# A minibinder against a Sphingobium DUF2285 protein

The starting design is a 74-residue minibinder that lays a helix and a strand against its target, a DUF2285 domain-containing protein from Sphingobium.

Target: MDMNVICALASPCRSTEPGAFSLFELAWPAVLLQQPDRQELLVESPQGQLRLSLTAGELLQGPVGLRYIIEGAALLERTHALQRWDWLLRKGAWPQSLERNSTRGERWSLLLVTLDALARHRSLRETAIALFGEMTVEREWNEASDHLKSRTRRLVAQARALAAGGYKALL

Starting binder: MDELIEAAARLAEDAYRRFASSSEVDPDASSYEVIFLFPAGDSPNLALRVTIDDGRVRVDISAAASFGRADLAR

The binder's first strand pairs with the target backbone at Ala30, Leu32 and Gln34. Its helix runs past target Leu115, Ala163 and Tyr167, then sets binder Phe19 on the target's sheet. All structures here, and all gains, losses and ties, are computed estimates rather than measurements. Each mutant is built from and compared with the best design so far, the incumbent.

## The helix and the edge of the sheet

The first mutant is L11I/N45V. Binder Leu11, in the helix, rests on target Tyr167, while loop residue Asn45 hydrogen-bonds to the target backbone at Phe24 and Leu26. After these mutations, predicted affinity is about the same, and the incumbent stays. Ile11 keeps the tyrosine contact, and binder Val45 and Leu72 meet target Phe24, so nonpolar packing may offset the lost hydrogen bonds.

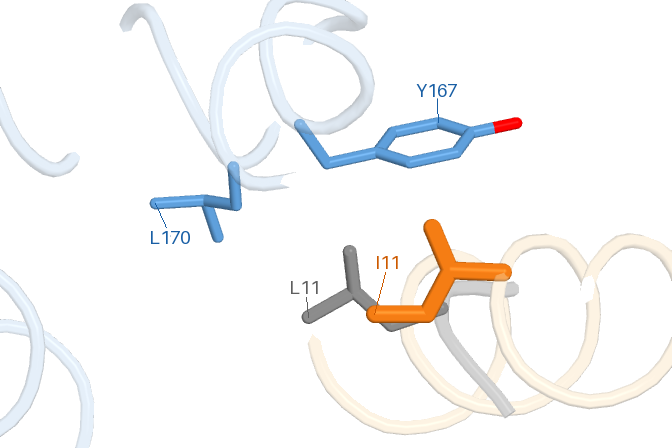
L11I beside target Tyr167 and Leu170, with the old side chain gray, the new one orange and target residues blue. Only one of the repeated predictions is pictured each time, with dashes for its possible hydrogen bonds; the discussion ignores those that don't recur across predictions.

D14G/F36R alters helical Asp14, which touches target Tyr167 and Leu171, and first-strand Phe36, which lies on target Val31. Against the incumbent, this mutant is predicted to be worse. Arg36 still reaches Val31, but Gly14 has no stable partner and the binder shifts. Glycine may weaken the helix, and a charge may suit the nonpolar surface poorly.

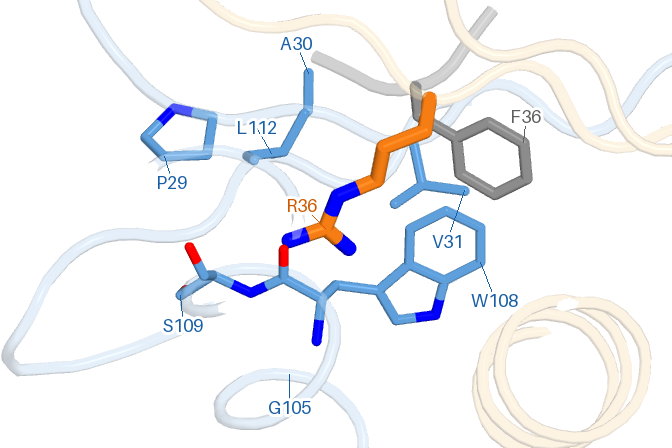
F36R with target Val31, Trp108, Leu112 and their neighbours.

In M1W/L11F/D42N, the binder's terminal Met1 starts on target Ala119 and its Leu11 on target Tyr167; loop residue Asp42 has no regular partner. Predicted affinity is essentially unchanged, and the mutations are dropped. In a shifted pose, Trp1 adds target Leu115 and Phe11 moves to target Trp108. The larger rings seem to trade one set of contacts for another.

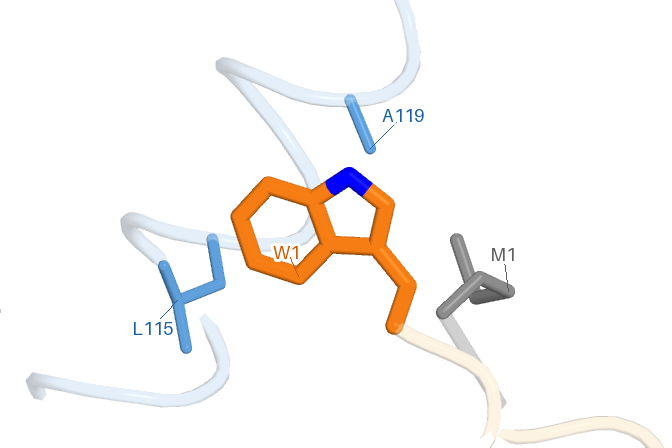
M1W near target Leu115 and Ala119, with the old binder overlaid on the new pose.

R10L/P39L replaces helical Arg10, against target Tyr167, and loop residue Pro39, against target Ala27, Trp28 and Pro29. Adding the pair should make binding little different, so the incumbent remains. The pose moves and Leu10 loses contact, while Leu39 touches target Phe24 and Leu26 and bonds to the Trp28 backbone. Leucine has the amide hydrogen that proline lacks, which may compensate for losses along the helix.

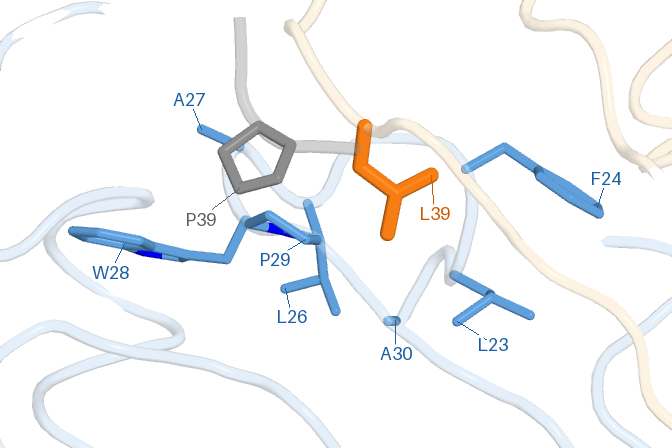
P39L beside the target loop containing Phe24, Leu26 and Trp28.

D14E/F19V/Y32N changes Asp14, next to target Tyr167 and Leu171, and two binder aromatics. Helical Phe19 contacts target Val31, Leu33, Glu40, Leu41, Leu42 and Arg51, and first-strand Tyr32 also covers Leu33. After these mutations, predicted affinity is far lower. No reliable pose emerges, so new contacts cannot be assigned. Valine probably cannot fill the space the phenyl ring leaves, though the other mutations may share the blame.

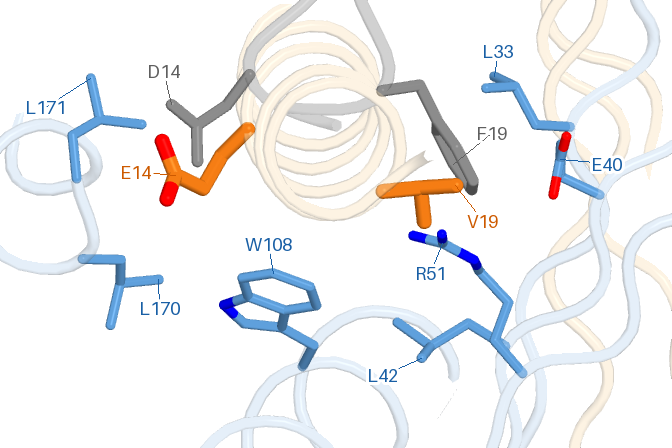
F19V and D14E with target residues including Leu33, Leu42, Arg51 and Leu171.

D14S/R18K again changes Asp14 beside target Tyr167 and Leu171. It also replaces helical Arg18, which lies on target Leu42, forms a salt bridge with Glu44 and hydrogen-bonds to Gln49. The mutant is computed to be roughly equivalent to the incumbent and is not kept. Ser14 retains Tyr167; Lys18 retains Leu42 and Gln49 and picks up Leu171. The bridge to Glu44 disappears, suggesting that it is dispensable.

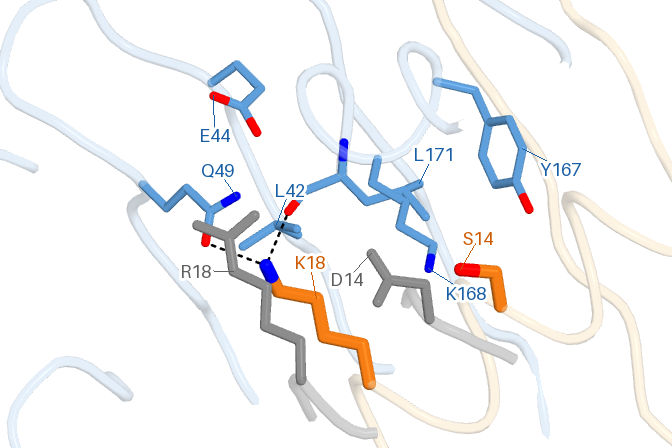
R18K and D14S near target Leu42, Glu44, Gln49 and Tyr167.

R10M/A70I changes Arg10, on target Tyr167, and Ala70, a binder tail residue without lasting contact. Modelled affinity is about unchanged, leaving the incumbent in place. Met10 touches target Tyr167 and Leu171, and Ile70 forms a backbone hydrogen bond with target Gln61. The pose shifts, however, and contacts lost by binder Leu11, Phe38 and Leu46 may cancel these gains.

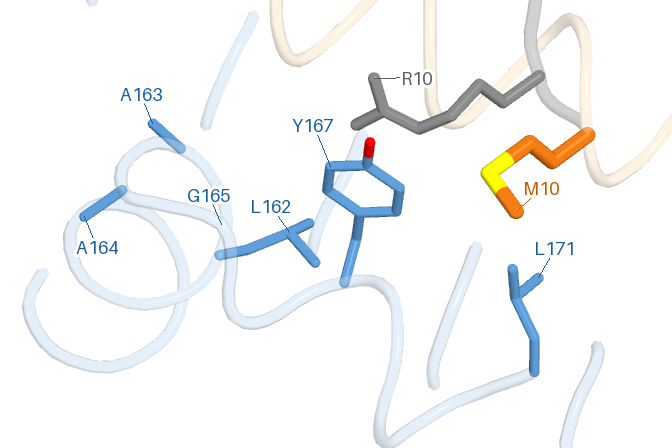
R10M with target Ala163, Tyr167, Leu171 and nearby residues.

L4R/L37R replaces helical Leu4, on target Leu115, and first-strand Leu37, which touches target Leu23 and Ala30 and pairs with the latter's backbone. Adding these arginines should make binding far weaker. The mutant cannot be placed with confidence. Burying charge against nonpolar residues is a plausible cause, at either site or both.

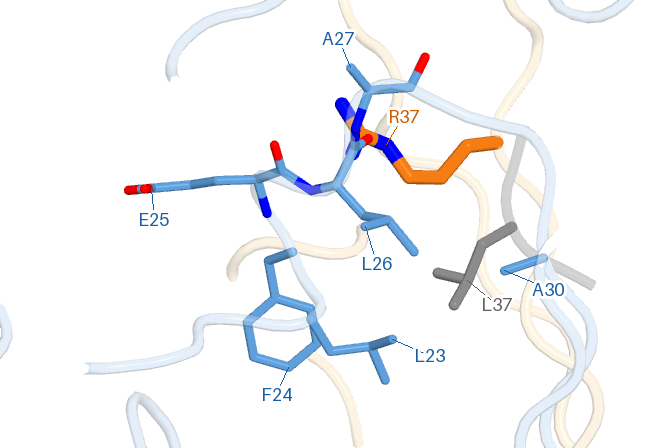
L37R near target Leu23, Phe24 and Ala30, with the mutant overlaid on the earlier pose.

## The end of the helix and the paired strand

R18E/G41P/A65E reverses the charge of binder Arg18, the partner of target Leu42, Glu44 and Gln49. In the binder's loops, Gly41 only grazes target Ser102 and Ala65 has no steady contact. After these mutations, predicted affinity is higher, and the mutant becomes the incumbent. Glu18 forms a salt bridge with target Lys168, Glu65 lies against target Phe24, and Pro41 brushes target Glu106. Binder Ala15 also gains target Tyr167. The new charge pair may secure the helix and proline may stiffen its loop, but no mutation is tested alone.

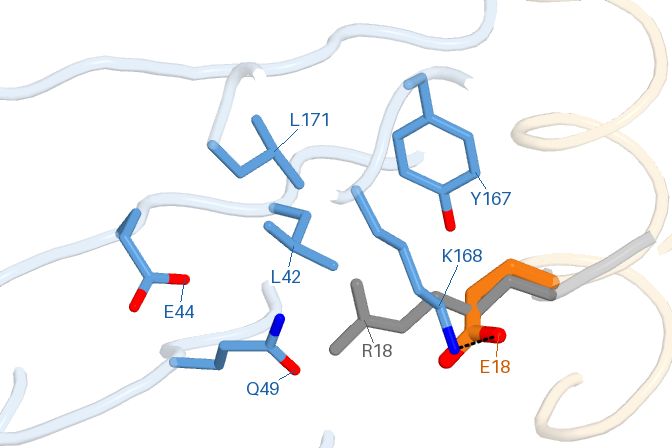
R18E among target Leu42, Glu44, Gln49, Tyr167 and Lys168.

A15L/L37I enlarges helical Ala15, now on target Tyr167, and reshapes Leu37, on target Leu23 and Ala30. Compared with the new incumbent, it is predicted to be worse. Ile37 preserves the leucine's contacts, whereas Leu15 reaches target Val31 and Trp108. The pose shifts, and binder Leu11 and Asp14 leave Tyr167, suggesting that the added bulk displaces the helix.

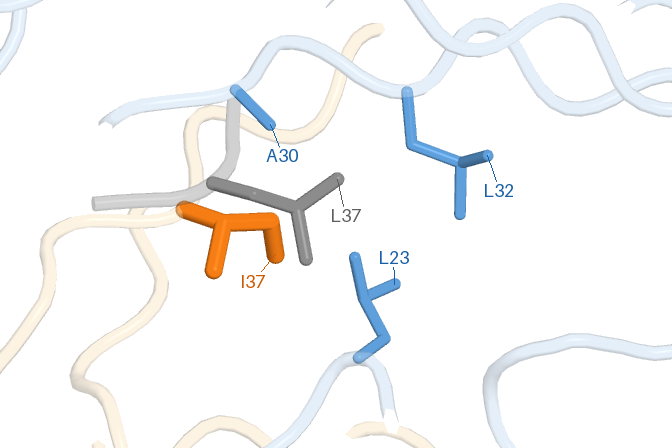
L37I with target Leu23, Ala30 and Leu32.

E3P/L37F changes Glu3, which bridges from the start of the helix to target Arg160, and again Leu37, beside target Leu23 and Ala30. Predicted affinity is improved, and both mutations pass into the incumbent. Pro3 makes no lasting contact. Phe37 keeps the backbone bond and both old partners while extending to target Phe24 and Leu32. Elsewhere, binder Pro41 gains target Arg100, and binder Arg69 gains target Glu58 and Leu60. The ring probably fills this nonpolar patch more fully, although proline, often comfortable at the start of a helix, may contribute.

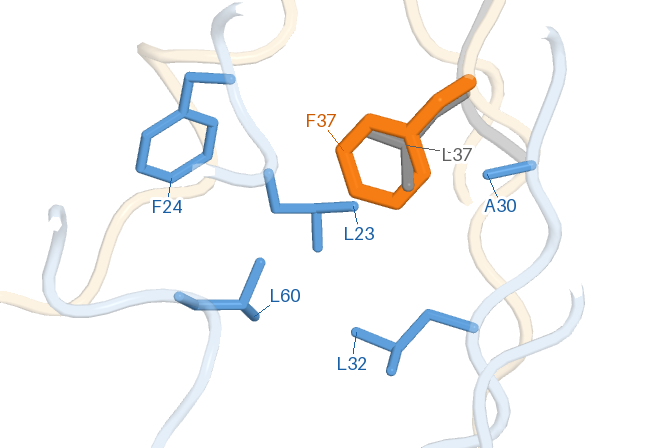
L37F among target Leu23, Phe24, Ala30, Leu32 and Leu60.

F36Y/E65Q adds a hydroxyl to binder Phe36, now touching target Val31 and Tyr167, and neutralizes Glu65, on target Phe24. These changes should make binding weaker. Gln65 keeps its partner, but Tyr36 exchanges Tyr167 for target Leu112, and binder Leu11 and Asp14 also lose Tyr167. As with arginine earlier, a polar group at position 36 may disturb the nonpolar packing, though the lost charge could also matter.

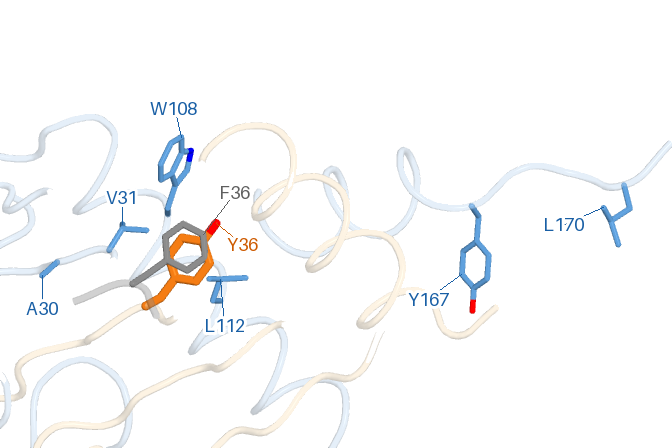
F36Y with target Val31, Trp108, Leu112 and Tyr167.

## The helix flank and the rim

D14E/S22T/I61L alters three binder sites. Asp14 touches target Tyr167; helical Ser22 hydrogen-bonds to target Arg51 and the backbone of target Asp2; third-strand Ile61 skims target Leu112 and Asp116. After these mutations, predicted affinity is lower. Thr22 keeps both bonds, Leu61 meets Asp116, and Glu14 bridges to target Arg104. Meanwhile, binder Glu18 loses target Lys168 and binder Leu11 loses Tyr167, so the new bridge may come at the expense of more useful contacts.

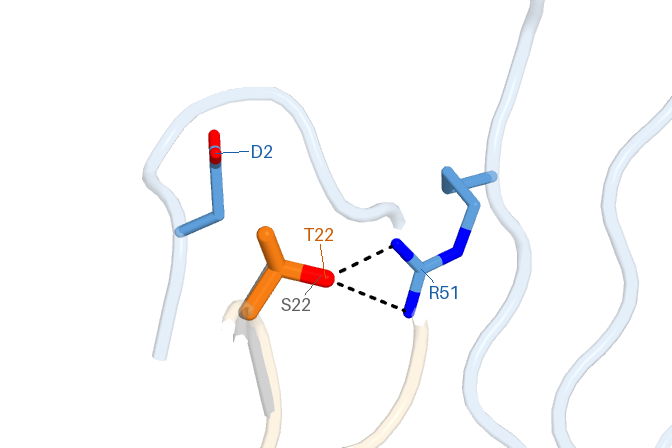
S22T near target Asp2 and Arg51, with the old binder overlaid on the new pose.

In D2S/A29Y/V34F, the binder's own Asp2 starts on target Ala119. Its loop residue Ala29 grazes target Gln35, and first-strand Val34 lightly touches target Val31, Leu32 and Leu33. Relative to the incumbent, the mutant is computed to be worse. Ser2 loses contact, Tyr29 meets target Pro36, and Phe34 settles on Val31 and Leu33. The pose shifts and binder Ala7, Leu11 and Tyr16 lose partners, perhaps because the new rings crowd the helix.

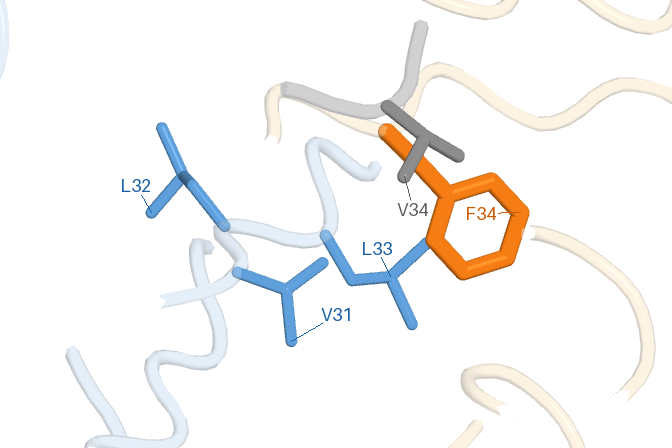
V34F beside target Val31, Leu32 and Leu33.

D14L/E18I/A73T replaces two helical acids that touch target Tyr167, with Glu18 also hydrogen-bonding to it and bridging to target Lys168. Binder Ala73, in the tail, rests on target Gln61. Predicted affinity is reduced. Leu14 turns to target Trp108, Ile18 only brushes target Arg51 and Trp108, and Thr73 has no stable partner. Losing the polar bonds of Glu18 is a likely, though not isolated, cause.

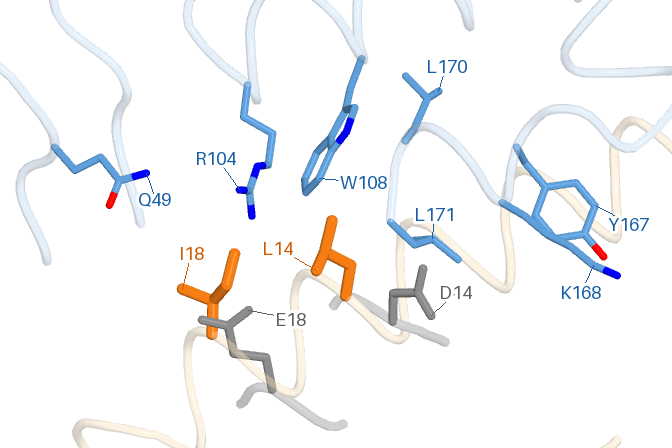
E18I and D14L with target residues including Trp108, Tyr167 and Lys168.

## The interface as a whole

The best design carries E3P/R18E/L37F/G41P/A65E. It is predicted to bind far better than the start, with a confidently modelled interface.

Final binder: MDPLIEAAARLAEDAYREFASSSEVDPDASSYEVIFFFPAPDSPNLALRVTIDDGRVRVDISAAESFGRADLAR

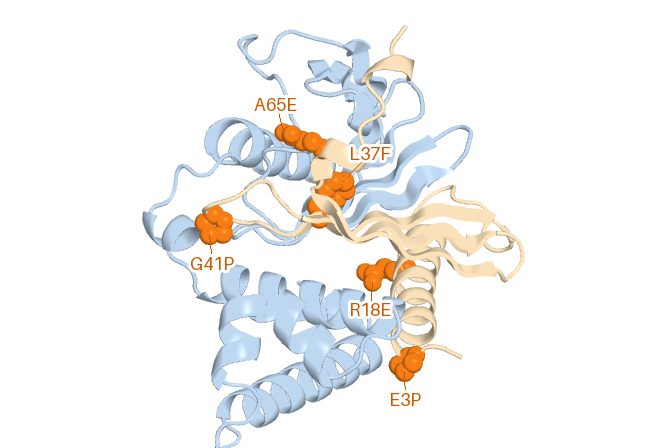
The final complex, with the target pale blue, the binder pale orange and side chains that differ from the start as orange spheres.

The predictions favor a binder strand paired with target Ala30, Leu32 and Gln34 and supported by nonpolar rings. Binder Phe19 covers the target's sheet, Phe36 lies against target Val31 and Tyr167, and Phe37 fills the patch around target Leu23 and Phe24. Along the binder helix, they favor nonpolar Leu4, a small residue at 15, and glutamate at 18 to engage target Tyr167 and Lys168. Binder positions 10, 11, 39 and 45 appear more forgiving.

They disfavor arginine at binder positions 4 and 37, polar groups at 36, a smaller side chain at 19, a nonpolar one at 18, and extra bulk at 15 or 34. Because the mutations come in groups, each preference is an inference. New contacts alone do not ensure better predicted binding, particularly when they draw the helix away from target Tyr167.